The target was a bacteriophage protein, or possibly one domain of it.

Target sequence: MITQTQVDEMKRRLKIFHTFEDDHIKSLVEQSYEDIKYRCQDFVVGANVRGTELVYERTRYAYNDALEYFYENFLPQITSFALENMKEVDYEERL

Starting minibinder sequence: MSDIEKKEFYIKLRDELNDLIREAKKLYKKKKKSKIVKRLLKLLEFLKQEMENEVKRNGGKEDQVSVEFLENIEEQVKKIREFIKKIE

All structures and outcomes described here were computed, and none was measured in an experiment.

Substituting binder residues Glu50 to Lys, Glu54 to Leu and Phe83 to Tyr was expected to weaken binding relative to the starting design, the initial incumbent. Lys50, in the second helix, gained a salt bridge to target Glu68 but lost contact with target Leu75. Leu54 removed a like-charge pairing with target Glu72, while Tyr83, in the third helix, kept target Met86 but lost target Leu83. The improved charge pairing apparently did not offset the lost nonpolar contacts.

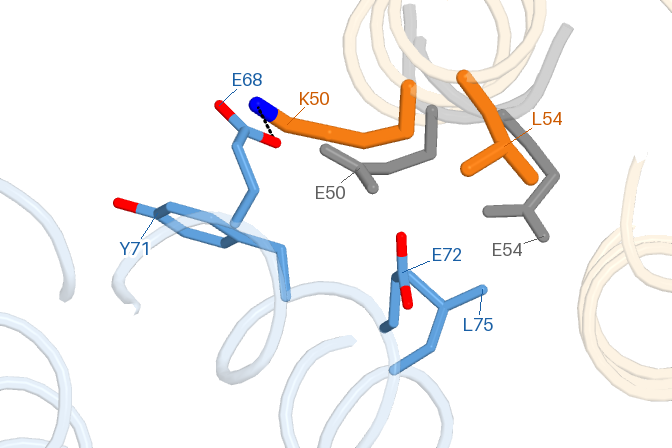
Glu50 to Lys and Glu54 to Leu are shown with target Glu68, Tyr71, Glu72 and Leu75, with old side chains gray, new ones orange and target residues blue. Only one of the repeated predictions is pictured each time, with dashes for its possible hydrogen bonds; the text goes by what most predictions agree on, which may be fewer bonds.

The Leu47 to Phe and Asn72 to Gln substitutions left predicted affinity about the same. Leu47 had only grazed target Leu75 and Thr79, whereas the larger ring rested against both. Gln72 kept target Pro76 but lost Leu75, so gains and losses may have cancelled.

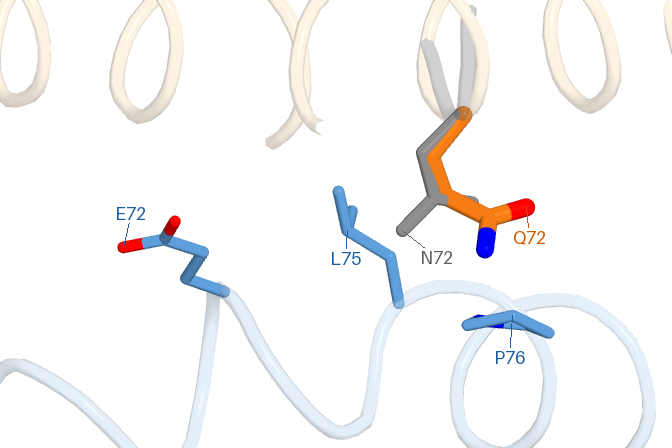
Asn72 to Gln is shown with target Glu72, Leu75 and Pro76.

The mutant combining Glu50 to Asn, Glu54 to Ala and Phe83 to Met was modelled to be about as good a binder as the incumbent. Asn50 retained target Leu75 without Tyr71, and flexible, nonpolar Met83 preserved the contacts with target Leu83 and Met86. Ala54 removed the acid beside target Glu72, with no evident net benefit.

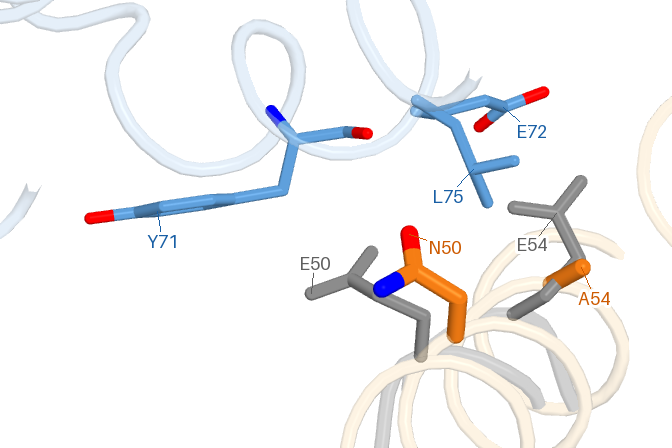
Glu50 to Asn and Glu54 to Ala are shown with target Tyr71, Glu72 and Leu75.

The binder bearing Leu43 to Lys and Lys79 to Gly fell far below the incumbent in predicted binding, and could not be placed reliably on the target. Leu43 had nestled against target Thr79, Ala82 and Leu83, a largely nonpolar surface ill suited to a charge. Lys79 had scarcely reached the target, but glycine could have destabilized the third helix, so either substitution may have contributed.

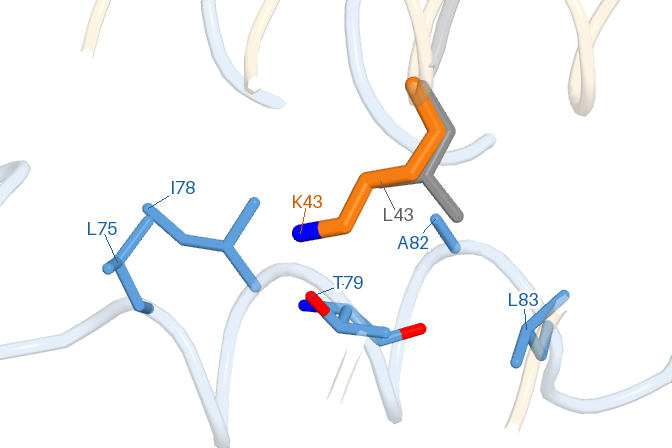
Leu43 to Lys, laid onto the incumbent's pose, is shown with target Leu75, Ile78, Thr79, Ala82 and Leu83.

Together, Arg39 to Ile, Leu47 to Met and Glu50 to Asp were expected to weaken binding. Ile39 exchanged hydrogen bonds to the target backbone at Cys40, Ala82 and Glu84 for contacts with Gln41 and Val89, keeping Met86. Met47 remained marginal, and Asp50 left target Tyr71 and Leu75 for a salt bridge with target Arg39. The binder's unchanged Phe46 also lost target Tyr71, Leu75 and Ile78, a plausible source of the decline.

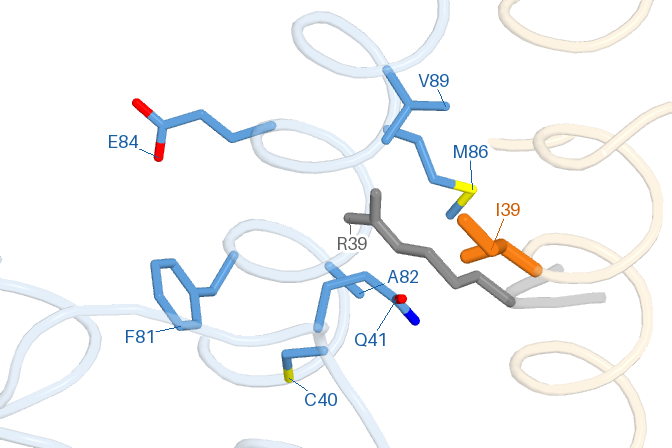
Arg39 to Ile is shown with target Cys40, Gln41, Ala82, Glu84, Met86 and Val89.

The Phe46 to Lys, Asn72 to Trp and Phe83 to Tyr substitutions severely compromised predicted affinity, leaving no dependable model of the complex. Phe46 had lain among target Arg39, Tyr71, Leu75 and Ile78, where lysine would bring a positive charge near both an arginine and hydrophobic side chains. Added bulk at binder position 72, beside target Leu75 and Pro76, or the new hydroxyl at position 83 could also have mattered.

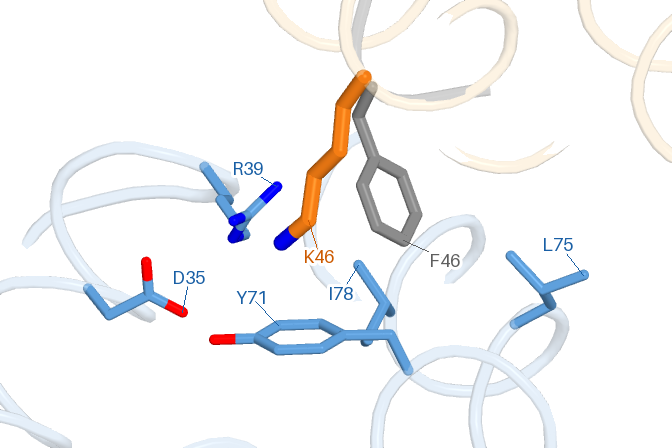
Phe46 to Lys, laid onto the incumbent's pose, is shown with target Arg39, Tyr71, Leu75 and Ile78.

The mutant with Gln76 to Lys and Lys86 to Arg was predicted to be a worse binder than the incumbent. Lys76 kept target Pro76 and Thr79 and added a hydrogen bond to Ser80, while binder position 86 made no lasting contact in either form. However, binder Phe69 lost target Glu72, and binder Asn72 lost target Leu75 and Pro76, suggesting a looser fit of the third helix.

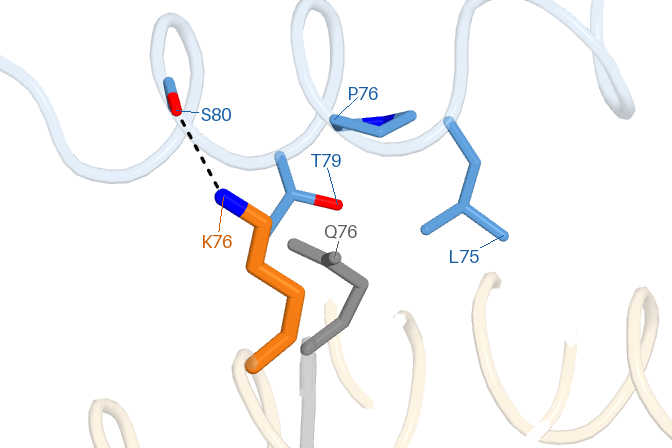
Gln76 to Lys is shown with target Leu75, Pro76, Thr79 and Ser80.

The binder bearing Ile36 to Leu, Glu50 to Asp and Arg57 to Tyr performed like the incumbent in the predictions. Leu36 kept target Met86 and Asp90, lost Val89 and gained a backbone hydrogen bond to Glu93. Tyr57 gave up a salt bridge with target Glu72 to lean against Glu68. Asp50 again paired with target Arg39, this time without dislodging binder Phe46, so aspartate there did not inevitably disturb the ring.

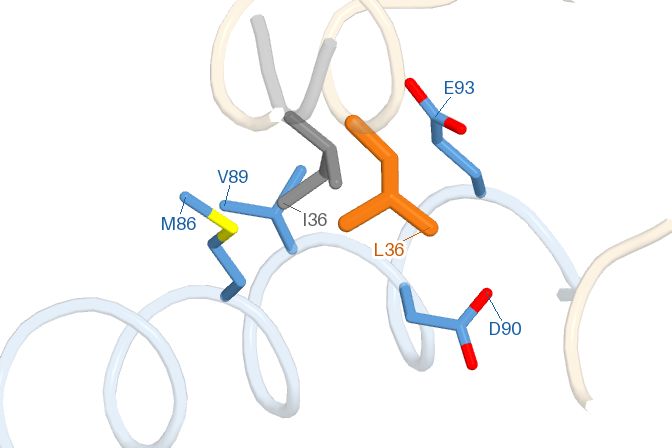
Ile36 to Leu is shown with target Met86, Val89, Asp90 and Glu93.

The combination of Arg39 to Ile, Lys42 to Arg and Phe83 to Val was expected to improve binding, and this mutant became the incumbent. Ile39 again traded hydrogen bonds for a place against target Gln41, Met86 and Val89. Arg42 kept lysine's contact with target Tyr38 and added a hydrogen bond to its backbone. The smaller Val83 only brushed target Leu83 and Met86, while binder Leu47 settled against target Leu75. Since Ile39 had also appeared in a poorer mutant, it could not simply be credited with the gain.

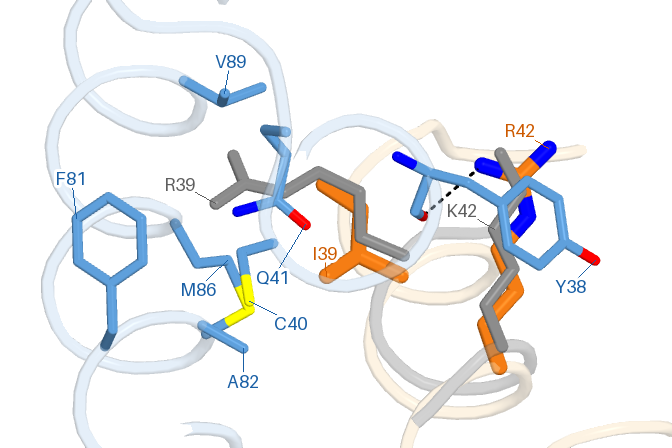
Arg39 to Ile and Lys42 to Arg are shown with target Tyr38, Cys40, Gln41, Ala82, Met86 and Val89.

The Leu47 to Ile and Glu50 to Arg substitutions lowered predicted affinity relative to this new incumbent. Ile47, which branches closer to the backbone, hardly reached target Leu75, and Arg50 kept only target Tyr71. Binder Ile73 lost target Leu75 too. Poorer coverage of that leucine may explain the result, which echoed the earlier mutant with lysine at position 50.

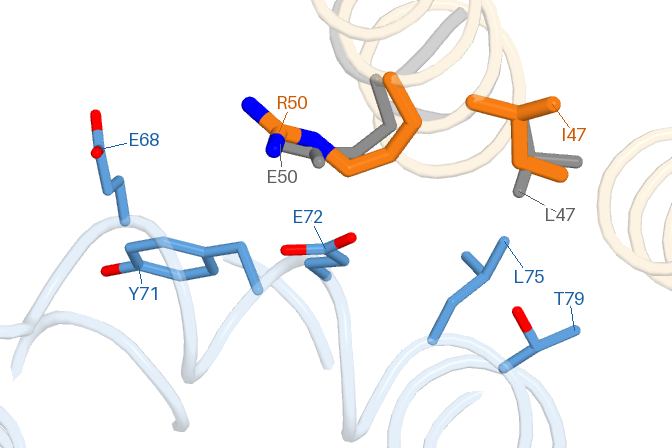
Glu50 to Arg and Leu47 to Ile are shown with target Glu68, Tyr71, Glu72, Leu75 and Thr79.

The mutant carrying Arg42 to Ala and Arg57 to Lys was modelled to be a far worse binder than the incumbent. Ala42 lost both the contact with target Tyr38 and the hydrogen bond to its backbone. Lys57 preserved the salt bridge to target Glu72 and the hydrogen bond to the backbone of Glu68. Truncation at position 42 was therefore the likelier cause, although it was not tested alone.

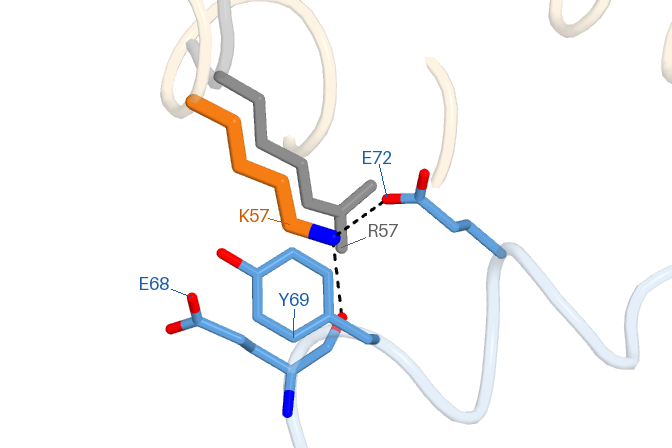
Arg57 to Lys is shown with target Glu68, Tyr69 and Glu72.

The binder bearing Leu47 to Lys and Gln76 to Glu was predicted to underperform the incumbent by a wide margin, and its placement on the target was uncertain. Leu47 had covered target Leu75, and Gln76 had rested against target Pro76 and Thr79. Both substitutions brought charges to an uncharged patch, where shedding their bound water would probably be costly.

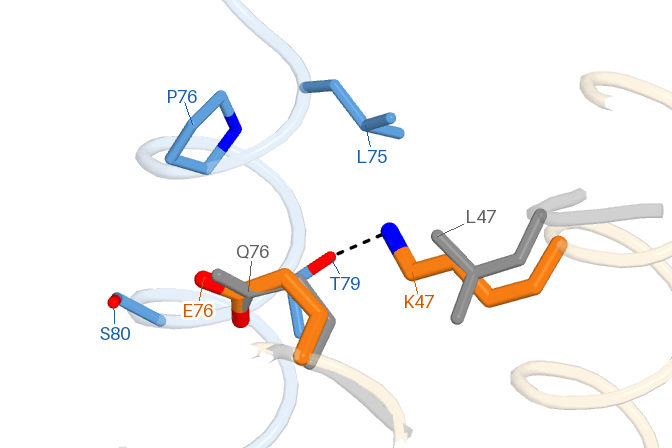
Gln76 to Glu and Leu47 to Lys are shown with target Leu75, Pro76, Thr79 and Ser80.

Substituting Phe46 to Leu and Gln76 to Leu was expected to leave binding much as it was. Leu46 lost target Tyr71 but retained Arg39, Leu75 and Ile78, while Leu76 added target Leu75 to Pro76 and Thr79. An aromatic ring thus seemed dispensable at position 46, at least in this hydrophobic pairing.

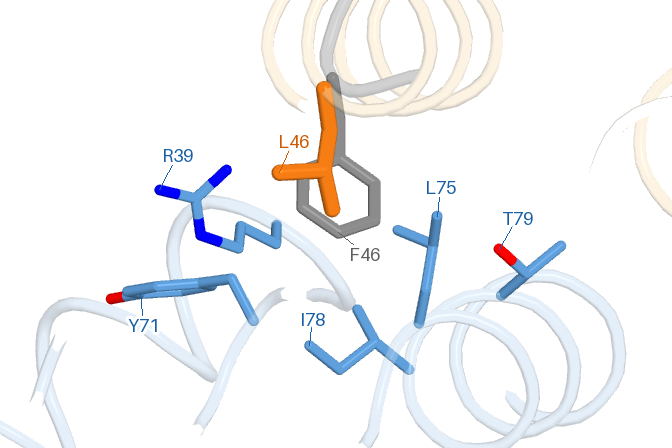
Phe46 to Leu is shown with target Arg39, Tyr71, Leu75, Ile78 and Thr79.

The Ile39 to Arg, Glu50 to Val and Glu54 to Ser substitutions largely spared predicted affinity. Arg39 regained a hydrogen bond to the backbone of target Cys40 but lost Gln41 and Val89. Val50 met target Tyr71 and Glu72 in place of Tyr71 and Leu75, and Ser54 only skimmed target Glu72. Removing the acid at position 54 again brought no net advantage.

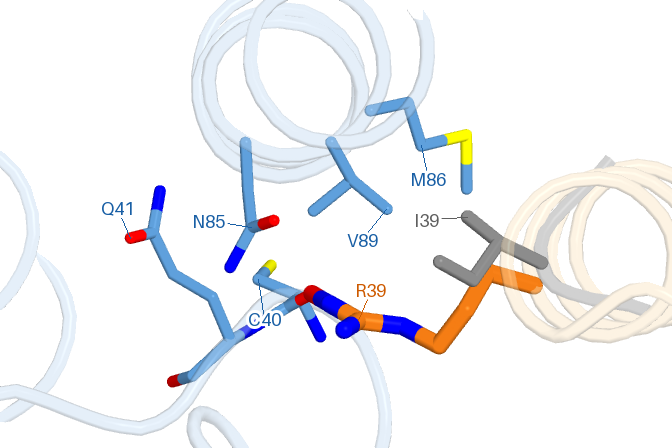
Ile39 to Arg is shown with target Cys40, Gln41, Asn85, Met86 and Val89.

The mutant with Ile36 to Val and Ile39 to Arg was computed to bind about as well as the incumbent. Val36 kept target Met86, Val89 and Asp90 and also reached Glu93, with a backbone hydrogen bond. Arg39 recovered all its original hydrogen bonds to the target backbone at the expense of Gln41 and Val89, apparently an even exchange in this setting.

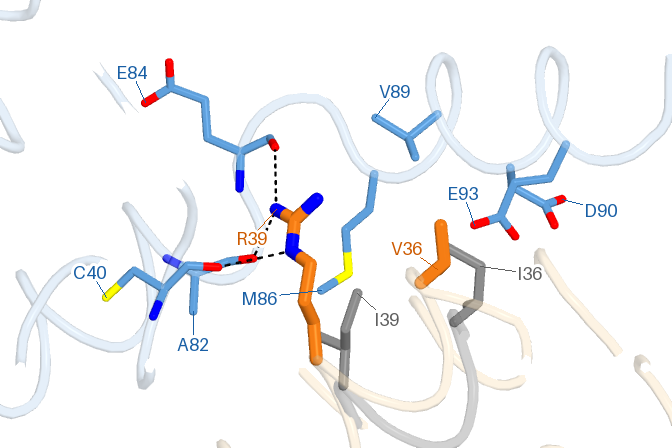
Ile39 to Arg and Ile36 to Val are shown with target Cys40, Ala82, Glu84, Met86, Val89, Asp90 and Glu93.

The binder bearing Ile36 to Ala and Glu50 to Val outperformed the incumbent in the predictions and replaced it. Despite its size, Ala36 still contacted target Met86, Val89 and Asp90, while Val50 only lightly touched target Tyr71 and Leu75. Binder Phe69 regained target Glu72, and binder Asn72 formed a hydrogen bond to that residue's backbone. Smaller side chains may have let the helices seat better, but neither substitution was isolated, and Val50 had earlier appeared without a net gain.

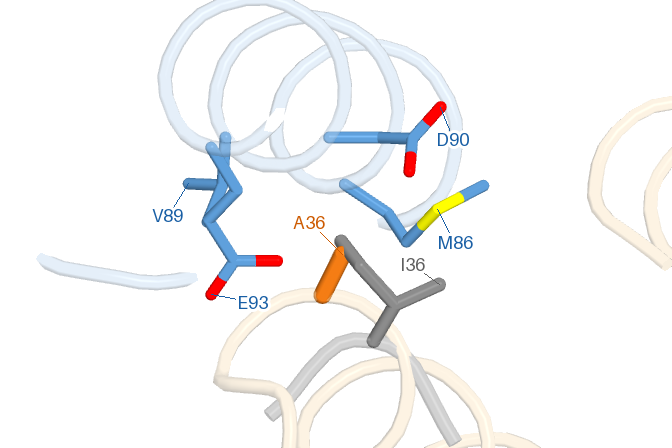
Ile36 to Ala is shown with target Met86, Val89, Asp90 and Glu93.

Introducing Ile4 to Lys, Lys33 to Asp and Ile39 to Arg into this incumbent was expected to weaken binding. Binder positions 4 and 33 made no persistent target contact before or after. Arg39 bonded to the target backbone at Cys40 and Ala82 but gave up Gln41, Met86 and Val89. Binder Ala36 lost target Val89 as well, and binder Ser34 and Lys35 shifted their hydrogen bonds from target Glu93 to Asp90. Arginine may have fitted less well once position 36 was alanine.

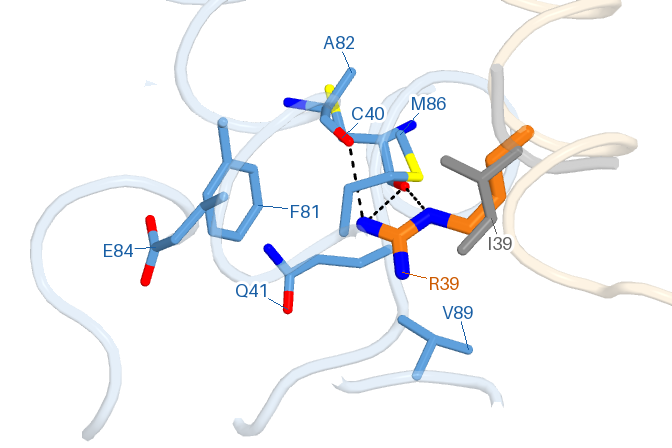
Ile39 to Arg is shown with target Cys40, Gln41, Ala82, Glu84, Met86 and Val89.

The Ile39 to Arg and Leu47 to Gln substitutions sharply reduced predicted affinity. Arg39 bonded to the backbone of target Cys40 and kept Gln41 and Met86, but the binder again lost its contacts with target Val89 and its hydrogen bonds to Glu93. Gln47 abandoned target Leu75 for a hydrogen bond to Thr79. The steeper fall than in the preceding mutant suggested an added cost of polarity at position 47.

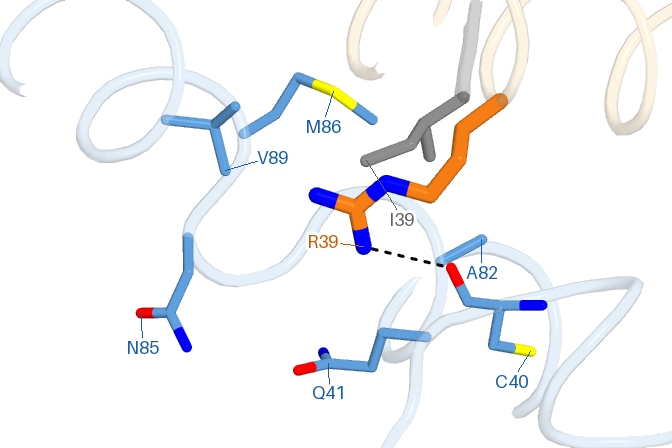
Ile39 to Arg is shown with target Cys40, Gln41, Ala82, Asn85, Met86 and Val89.

The best design overall carried Ile36 to Ala, Arg39 to Ile, Lys42 to Arg, Glu50 to Val and Phe83 to Val. Its interface was modelled with confidence, and it was predicted to bind far better than the starting design.

Final sequence: MSDIEKKEFYIKLRDELNDLIREAKKLYKKKKKSKAVKILLRLLEFLKQVMENEVKRNGGKEDQVSVEFLENIEEQVKKIREVIKKIE

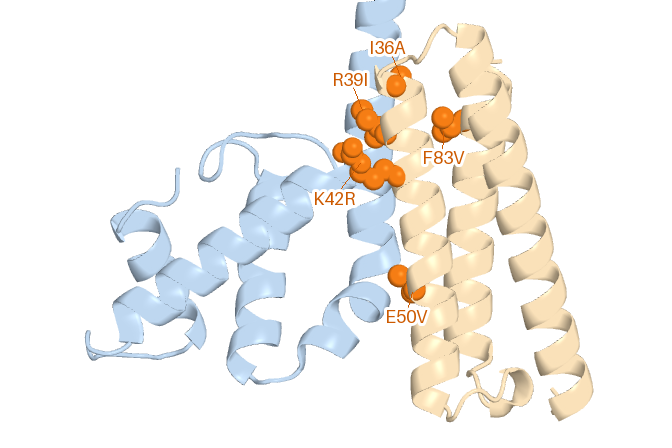
The final complex is shown with the target pale blue, the binder pale orange and the side chains that differ from the start as orange spheres.

Although substitutions were always made in groups, the predictions favored a consistent kind of binder. It covered the target's Tyr71, Leu75, Ile78, Thr79, Ala82 and Leu83 with hydrophobic side chains: leucine at binder position 43, and leucine or phenylalanine at 46 and 47. Uncharged glutamine or leucine suited position 76, over target Pro76 and Thr79. Against target Met86 and Val89, the preferred arrangement was alanine at 36 with isoleucine at 39, while binder Ser34 and Lys35 made hydrogen bonds to target Glu93. A long side chain at 42, arginine in the best design, engaged target Tyr38. Small, nonpolar valine served at 50 and 83, and Arg57 paired with target Glu72, although tyrosine was tolerated there.

The predictions disfavored mutants with lysine at binder positions 43, 46 or 47, glutamine at 47, either charge at 76, a positive charge at 50, tyrosine at 83 or alanine at 42, as well as those pairing Arg39 with Ala36. New salt bridges and hydrogen bonds generally did not make up for lost hydrophobic contact.